Designing a minibinder for a NUDIX hydrolase

The target is a NUDIX family hydrolase from Candidatus Nomurabacteria, or possibly one domain of it: MSSERHQIYSAVYGILRKDNKVFLMRRFNTGYRDGFLTLPAGHIEKDELPRETMLRELREEIGIICNPESIIGVHAMHRMSGSDRTYVDYYFEISKYEGEPENKEPGKCDQIGWYDEKNLPENTLLHIKTVLGFIKNKIPISGMRKMD

The starting binder has 93 residues: MIVKKFKLLNDDDEKLEKLLEEFMEIDPPFSGDGEYFEKVLKGFLEGNNYEVLEIKREGDTVIVKVRDRRDEEKPPVIVVLEVEDEKKFRKRR

Here is the predicted structure of the unmutated complex.
Amino acid sequence: MSSERHQIYSAVYGILRKDNKVFLMRRFNTGYRDGFLTLPAGHIEKDELPRETMLRELREEIGIICNPESIIGVHAMHRMSGSDRTYVDYYFEISKYEGEPENKEPGKCDQIGWYDEKNLPENTLLHIKTVLGFIKNKIPISGMRKMD
Amino acid sequence: MIVKKFKLLNDDDEKLEKLLEEFMEIDPPFSGDGEYFEKVLKGFLEGNNYEVLEIKREGDTVIVKVRDRRDEEKPPVIVVLEVEDEKKFRKRR
């Protein structure tokens, strides 16, 4: 018997900071919001818990290694995407890590860098900018209806 | 508390207007009372390059004074928001 419940995606987002800057990656050749800056991120796969996904995506996307204890949950957003998908996004701050971030997915990302969190570029994804502000103000849960 | 509508009193700031329209789309049912609303609004604006100088609530009206961090010579903008209490969330425990 099939379920009639709304099915949603879940994803994780990783926040790496150095001094007053946050690490961002520019989307490339993905078909969705290309040219926009986002955090390291990925979908949670079957049988993964969110921290496990975060560890995997950090290694796969930017080549860093961290202790699971360094992956600190700081926010969750229920987000209605303009692509007709609904997400629960888990945001983690990465308090300690080994290595320097590098672009290990050049087919989907064409620029990486450290950006001033108080003056993020205008081409930073809106939900990323929004959540960073919520985290600063210690708001743990939010929702975002309809994104274009 | 949710925003019903807003108006900029003393300047035309297209970026701020678009941003506030987007804020109305992220006014989740998880917002608490007036204290949480102010934190959410502040966090949203500050995450989008505006400094919140002042927030005041008078009944169903919230008045916010903000400054664009990228243009400090521009005078602050005053925003008037019409809000409504989220009574259904306070009562459903």

The site centers on a target helix bearing Leu126, Lys129, Thr130 and Phe134, beside a strand containing Gly143 and Met144 and the neighboring loops. All structures and binding effects here are computed from modelled interfaces, with nothing measured. Every replacement is made in the binder and compared with the current lead, initially the starting design, which the model cannot place reliably on the target.

What happens when two loop residues change, Asp11 to Gly and Arg70 to Lys? The prediction is about level, and the lead stays. One replacement removes a charge and the other keeps one, but the binder's position remains uncertain.

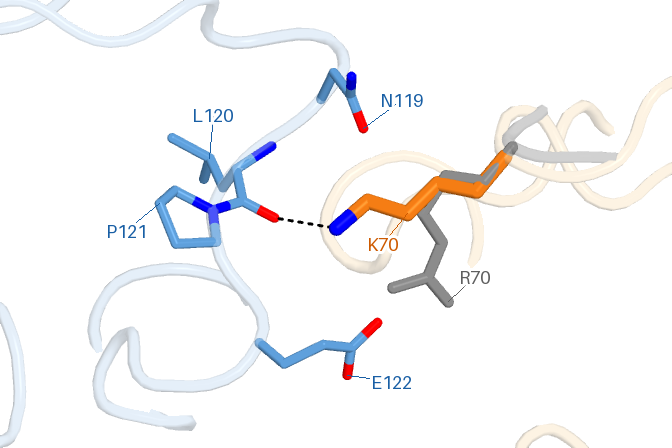
Arg70 to Lys near target Asn119 to Glu122, with the old side chain gray, the new one orange and target residues blue. Only one of the repeated predictions is pictured each time, with dashes for its possible hydrogen bonds; the text follows the consensus of the predictions, so the two can differ.

How does Ile26 to Pro, in a loop, fare with Asn48 to Met, in the second helix? The design comes out behind in the prediction. Proline restricts the backbone and methionine removes a polar amide, but without a dependable pose neither can be blamed.

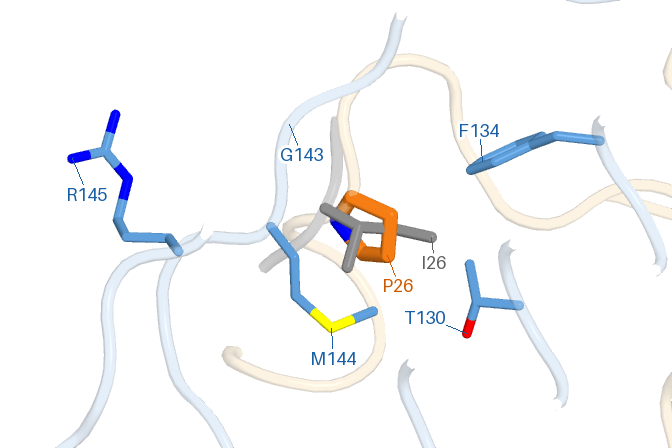
Ile26 to Pro, with target Thr130, Phe134 and Gly143 to Arg145.

What about Glu25 to Trp, in the first helix, with Asn48 to Asp? This pair is predicted to be harmful. It trades an acid for a large ring and adds an acid elsewhere, with no trustworthy contacts to explain the result.

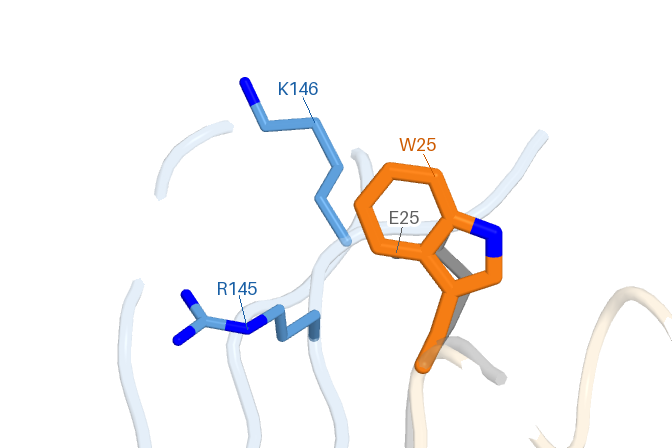
Glu25 to Trp beside target Arg145 and Lys146.

Does Glu25 to Arg with Ile26 to Val make a difference? Hardly any is predicted, and neither is kept. Reversing one charge while shortening the hydrophobic neighbor leaves the binding arrangement unresolved.

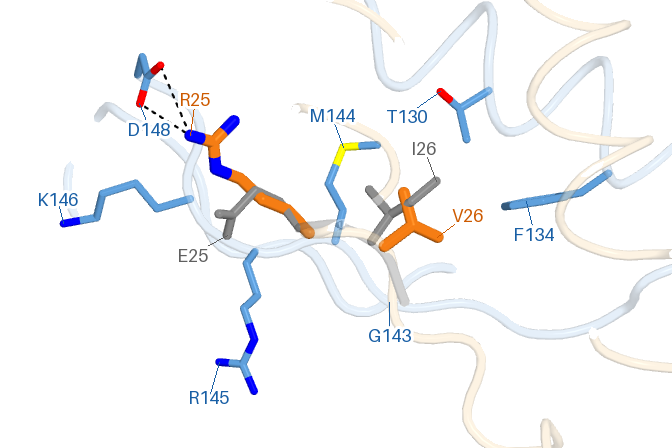
Glu25 to Arg and Ile26 to Val, with target residues including Phe134, Met144 and Arg145.

What follows from Lys42 to Arg and Glu46 to Arg in the second helix? The binder is less likely to bind, by the model. The helix becomes more positive, though an uncertain pose cannot show whether that is the cause.

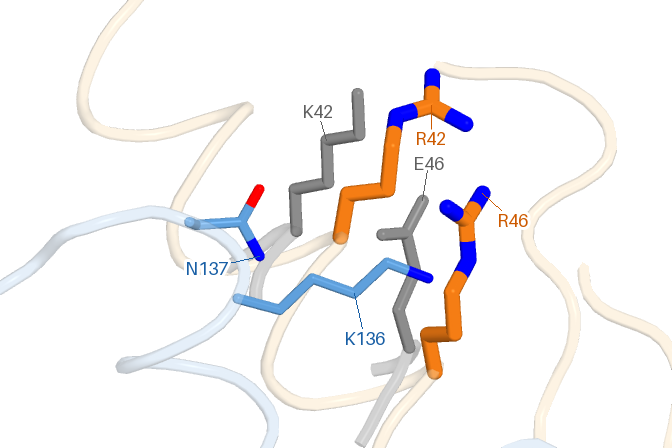
Lys42 to Arg and Glu46 to Arg near target Lys136 and Asn137.

How do Lys39 to Asn and Gly43 to Thr do in that same helix? They fall behind in the prediction. Both new residues are mediocre helix formers, although so is glycine, and no reliable interface is available to settle the matter.

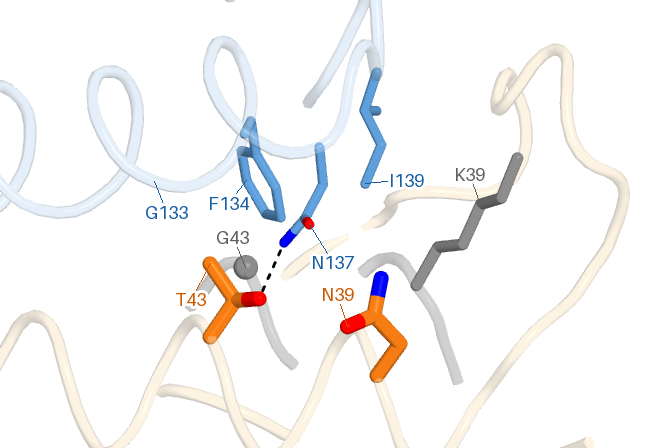
Lys39 to Asn and Gly43 to Thr, with target Gly133, Phe134, Asn137 and Ile139.

And if Gly43 to Thr is paired with Gly47 to Trp? The combination is predicted to be harmless but no gain, so the lead stands. Added bulk at both helix positions still yields no settled pose.

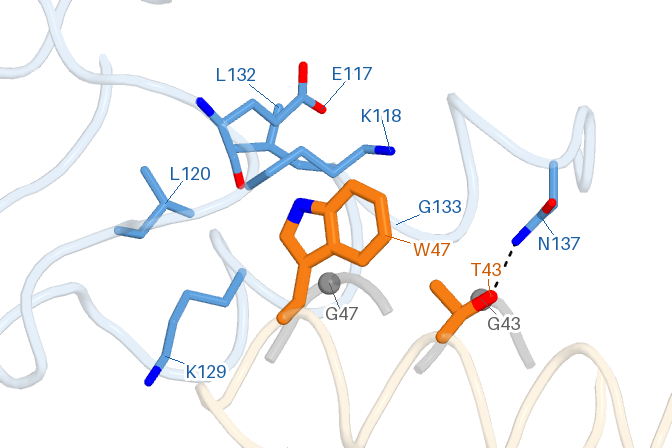
Gly43 to Thr and Gly47 to Trp, with target residues including Lys129, Leu132 and Gly133.

What does Asn48 to Phe do alone? It is predicted to be harmful. As the only change, it suggests that this position suits a small amide better than an aromatic ring, though no dependable contacts show why.

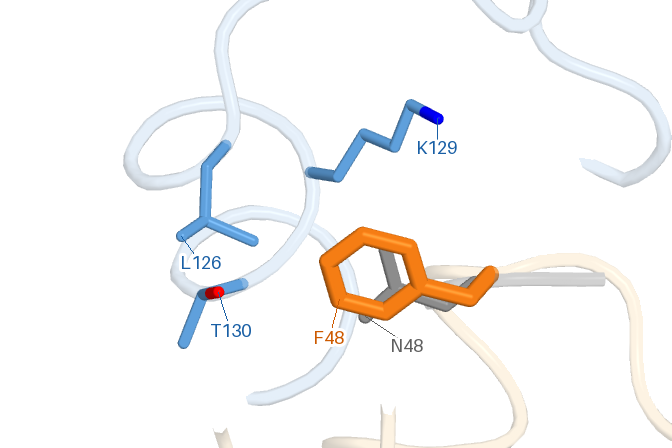
Asn48 to Phe beside target Leu126, Lys129 and Thr130.

What comes of Glu25 to Arg together with the loop replacement Arg69 to Gln? The design comes out ahead in the prediction and becomes the current lead. The binder now has a credible pose. Arg25 lies along target Arg145, Lys146 and Met147, pairs backbone to backbone with Arg145, and hydrogen bonds to the main chain of Arg145 and Lys146. Gln69 only grazes target Lys118.

Arginine's long stem and hydrogen-bond donors plausibly suit exposed backbone, even between basic residues. Yet Arg25 brought no gain alongside Val26, so the credit belongs to the present pair, with Ile26 intact.

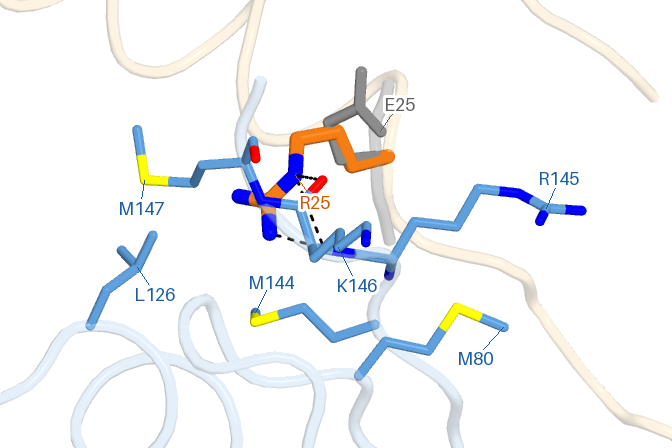
Glu25 to Arg, with target Met80, Leu126 and Met144 to Met147.

How does this lead respond to Asp11 to Ser and Phe30 to Leu, both in loops? It becomes more likely to bind, by the model, and both are carried forward. Position 11 makes no lasting target contact either way, and Leu30 gives up the phenylalanine's contact with target Ile141. Meanwhile binder Arg25 gains target Met144, and binder Glu22 loses target Met147. The interface may have resettled, but these exchanges do not clearly explain the gain.

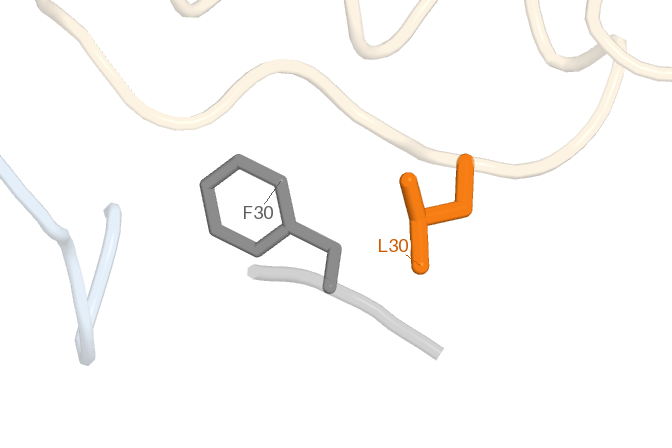
Phe30 to Leu, with the old binder laid onto the new pose and no target residue close enough to draw.

What is the effect of Asp27 to Ser, in a loop, with Phe44 to Leu, in the second helix? The design lands far behind in the prediction. Asp27 had rested against target Gly143 and shared a backbone hydrogen bond with it, while Phe44 lay against target Thr130 and Phe134. Now the pose itself is unreliable. Leucine may cover that patch less well than a ring, or serine may alter the loop; the pair cannot separate these explanations.

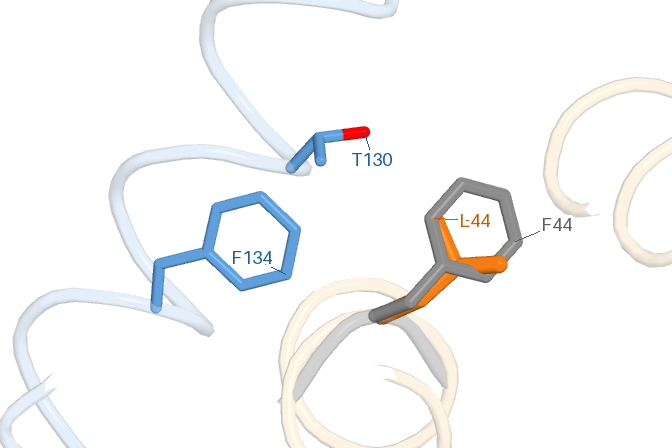
Phe44 to Leu beside target Thr130 and Phe134.

What about Ser31 to Asp alone? This loop replacement is predicted to be helpful and joins the lead. Neither residue holds a contact with the target, so any benefit is probably indirect, perhaps through loop shape or overall charge.

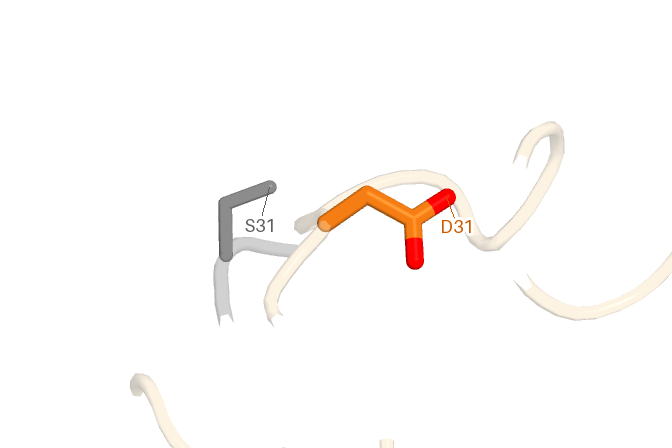
Ser31 to Asp, with no target residue near enough to show.

How does Met24 to Lys, in the first helix, combine with Val77 to Ile, in the fourth strand? The pair comes out ahead in the prediction, and both are kept. Neither position engages the target before or after, but binder Arg25 picks up packing against target Lys146. A small shift around Arg25 is possible, though it cannot be assigned to either replacement.

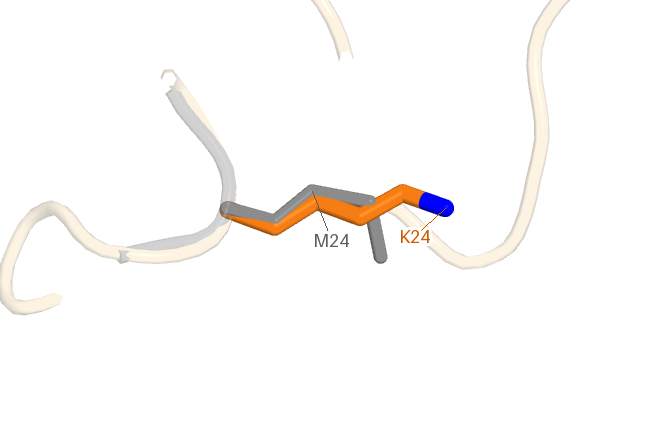
Met24 to Lys, with no target residue within drawing distance.

Does Glu38 to Leu, in the second helix, matter? It is predicted to be harmless, without improving on the lead, and is dropped. Neither side chain maintains contact with the target, so the added hydrophobic surface apparently has nothing there to cover.

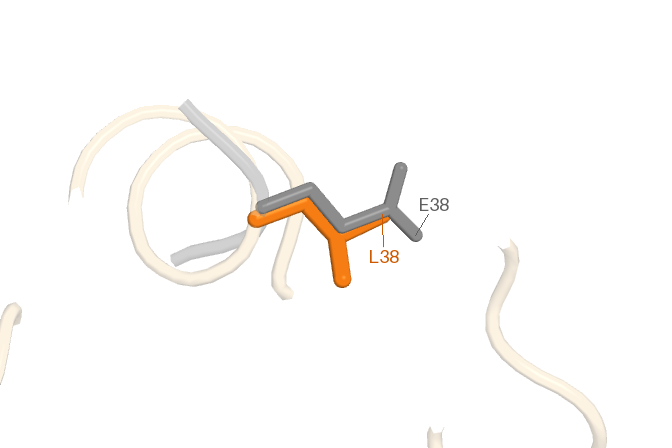
Glu38 to Leu, with no target residue close enough to appear.

What of Thr61 to Ile, in the third strand, with Lys87 to Glu, in a loop? Predicted binding is essentially unchanged, as is the lead. Both positions stay out of the interface, which fits the indifference.

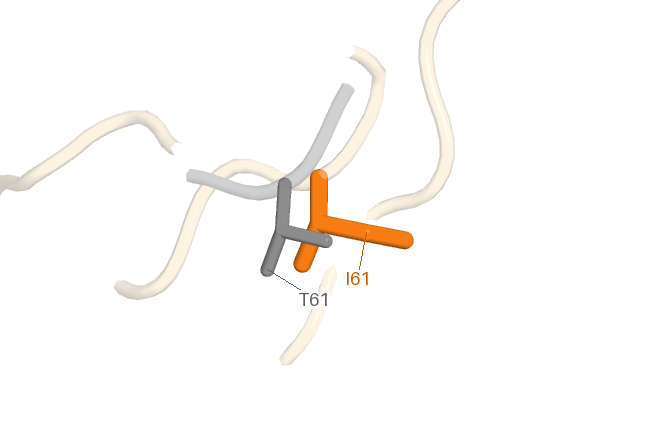
Thr61 to Ile, with no target residue near enough to draw.

What happens with Glu22 to Met, in the first helix, and Asn48 to Ile? The design is less likely to bind, by the model. Met22 touches target Leu126 and Met147, just as the lead's Glu22 does. Asn48 had leaned on target Lys129 and hydrogen bonded to Thr130, whereas Ile48 cannot make that side-chain bond and only brushes Leu126 and Lys129. Binder Phe44 also loses target Phe134. These losses are a plausible cause, although Met22 may contribute.

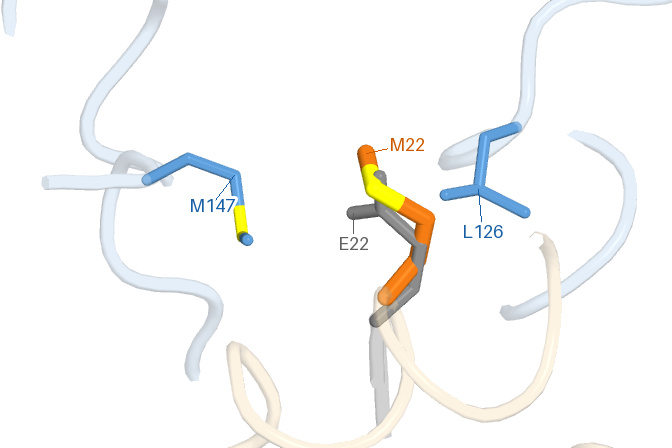
Glu22 to Met beside target Leu126 and Met147.

How does Leu19 to Trp, in the first helix, fare with Asp27 to Val? The pair is predicted to be very harmful. Leu19 scarcely reached target Leu126, while Trp19 presses against Leu126 and Lys129. Val27 keeps the backbone bond to target Gly143 but shifts its packing to Arg145, and binder Arg70 gains a hydrogen bond to target Asn119. However, binder Phe44 loses target Phe134, and binder Asn48 loses its bond to target Thr130. The new contacts may come at the cost of displacing the second helix.

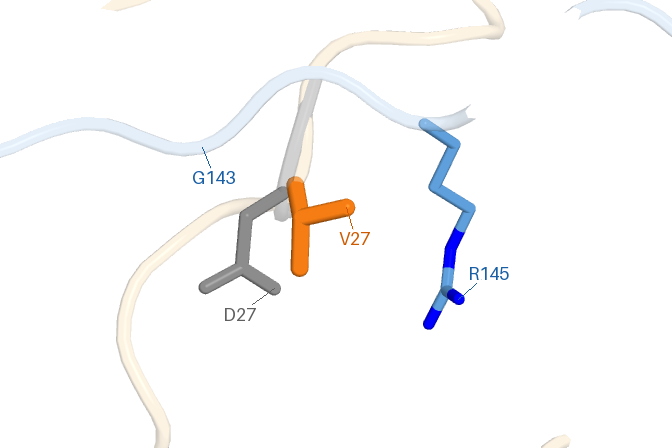
Asp27 to Val with target Gly143 and Arg145.

What do Lys39 to Glu and Glu46 to Pro do in the second helix? They leave the design much less likely to bind, by the model. Lys39 had lain against target Ile139 and Glu46 had lightly touched target Asn137, but the variant has no dependable pose. Proline may disrupt the helix, and the shorter glutamate may cover Ile139 poorly; neither is tested alone.

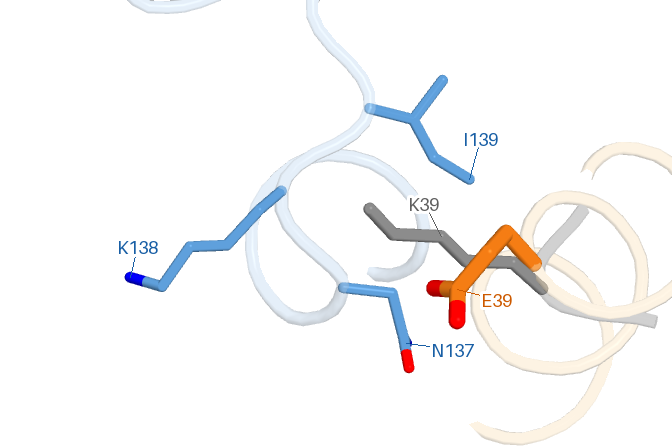
Lys39 to Glu laid onto the earlier design's pose, with target Asn137, Lys138 and Ile139.

The best design carries Asp11 to Ser, Met24 to Lys, Glu25 to Arg, Phe30 to Leu, Ser31 to Asp, Arg69 to Gln and Val77 to Ile. It is far ahead of the start in the prediction, with a confidently modelled interface: MIVKKFKLLNSDDEKLEKLLEEFKRIDPPLDGDGEYFEKVLKGFLEGNNYEVLEIKREGDTVIVKVRDQRDEEKPPIIVVLEVEDEKKFRKRR

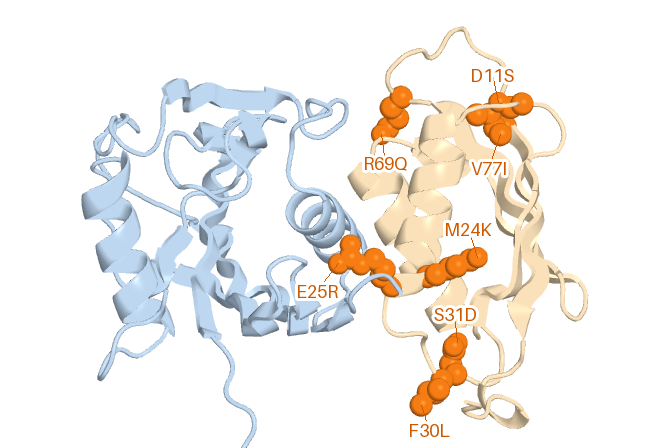
The final complex, with the target pale blue, the binder pale orange and side chains that differ from the start as orange spheres.

For this target, the predictions favor backbone pairing beside a hydrophobic patch. Binder Arg25 supplies a long, hydrogen-bonding side chain along target Met144 to Met147, and the main chains of Arg25 and Asp27 bond to target Arg145 and Gly143. Nonpolar Ile26, Val40 and Phe44 of the binder gather around target Phe134, while binder Lys39 and Val40 cover target Ile139.

At the edges, the favored design has the small amide of Asn48 bonding to target Thr130, Glu22 lying against target Leu126 and Met147, and positive Lys15 forming a salt bridge with target Glu122. Binder Arg70 bonds to the backbone of target Leu120.

The predictions argue against replacing binder Asn48, since every design that does so falls behind. They also counsel caution, on the evidence of paired replacements only, about changing Asp27, shrinking Phe44, enlarging Leu19 or putting proline in the second helix. Extra contacts are not favored when they come with the loss of those at target Thr130 and Phe134.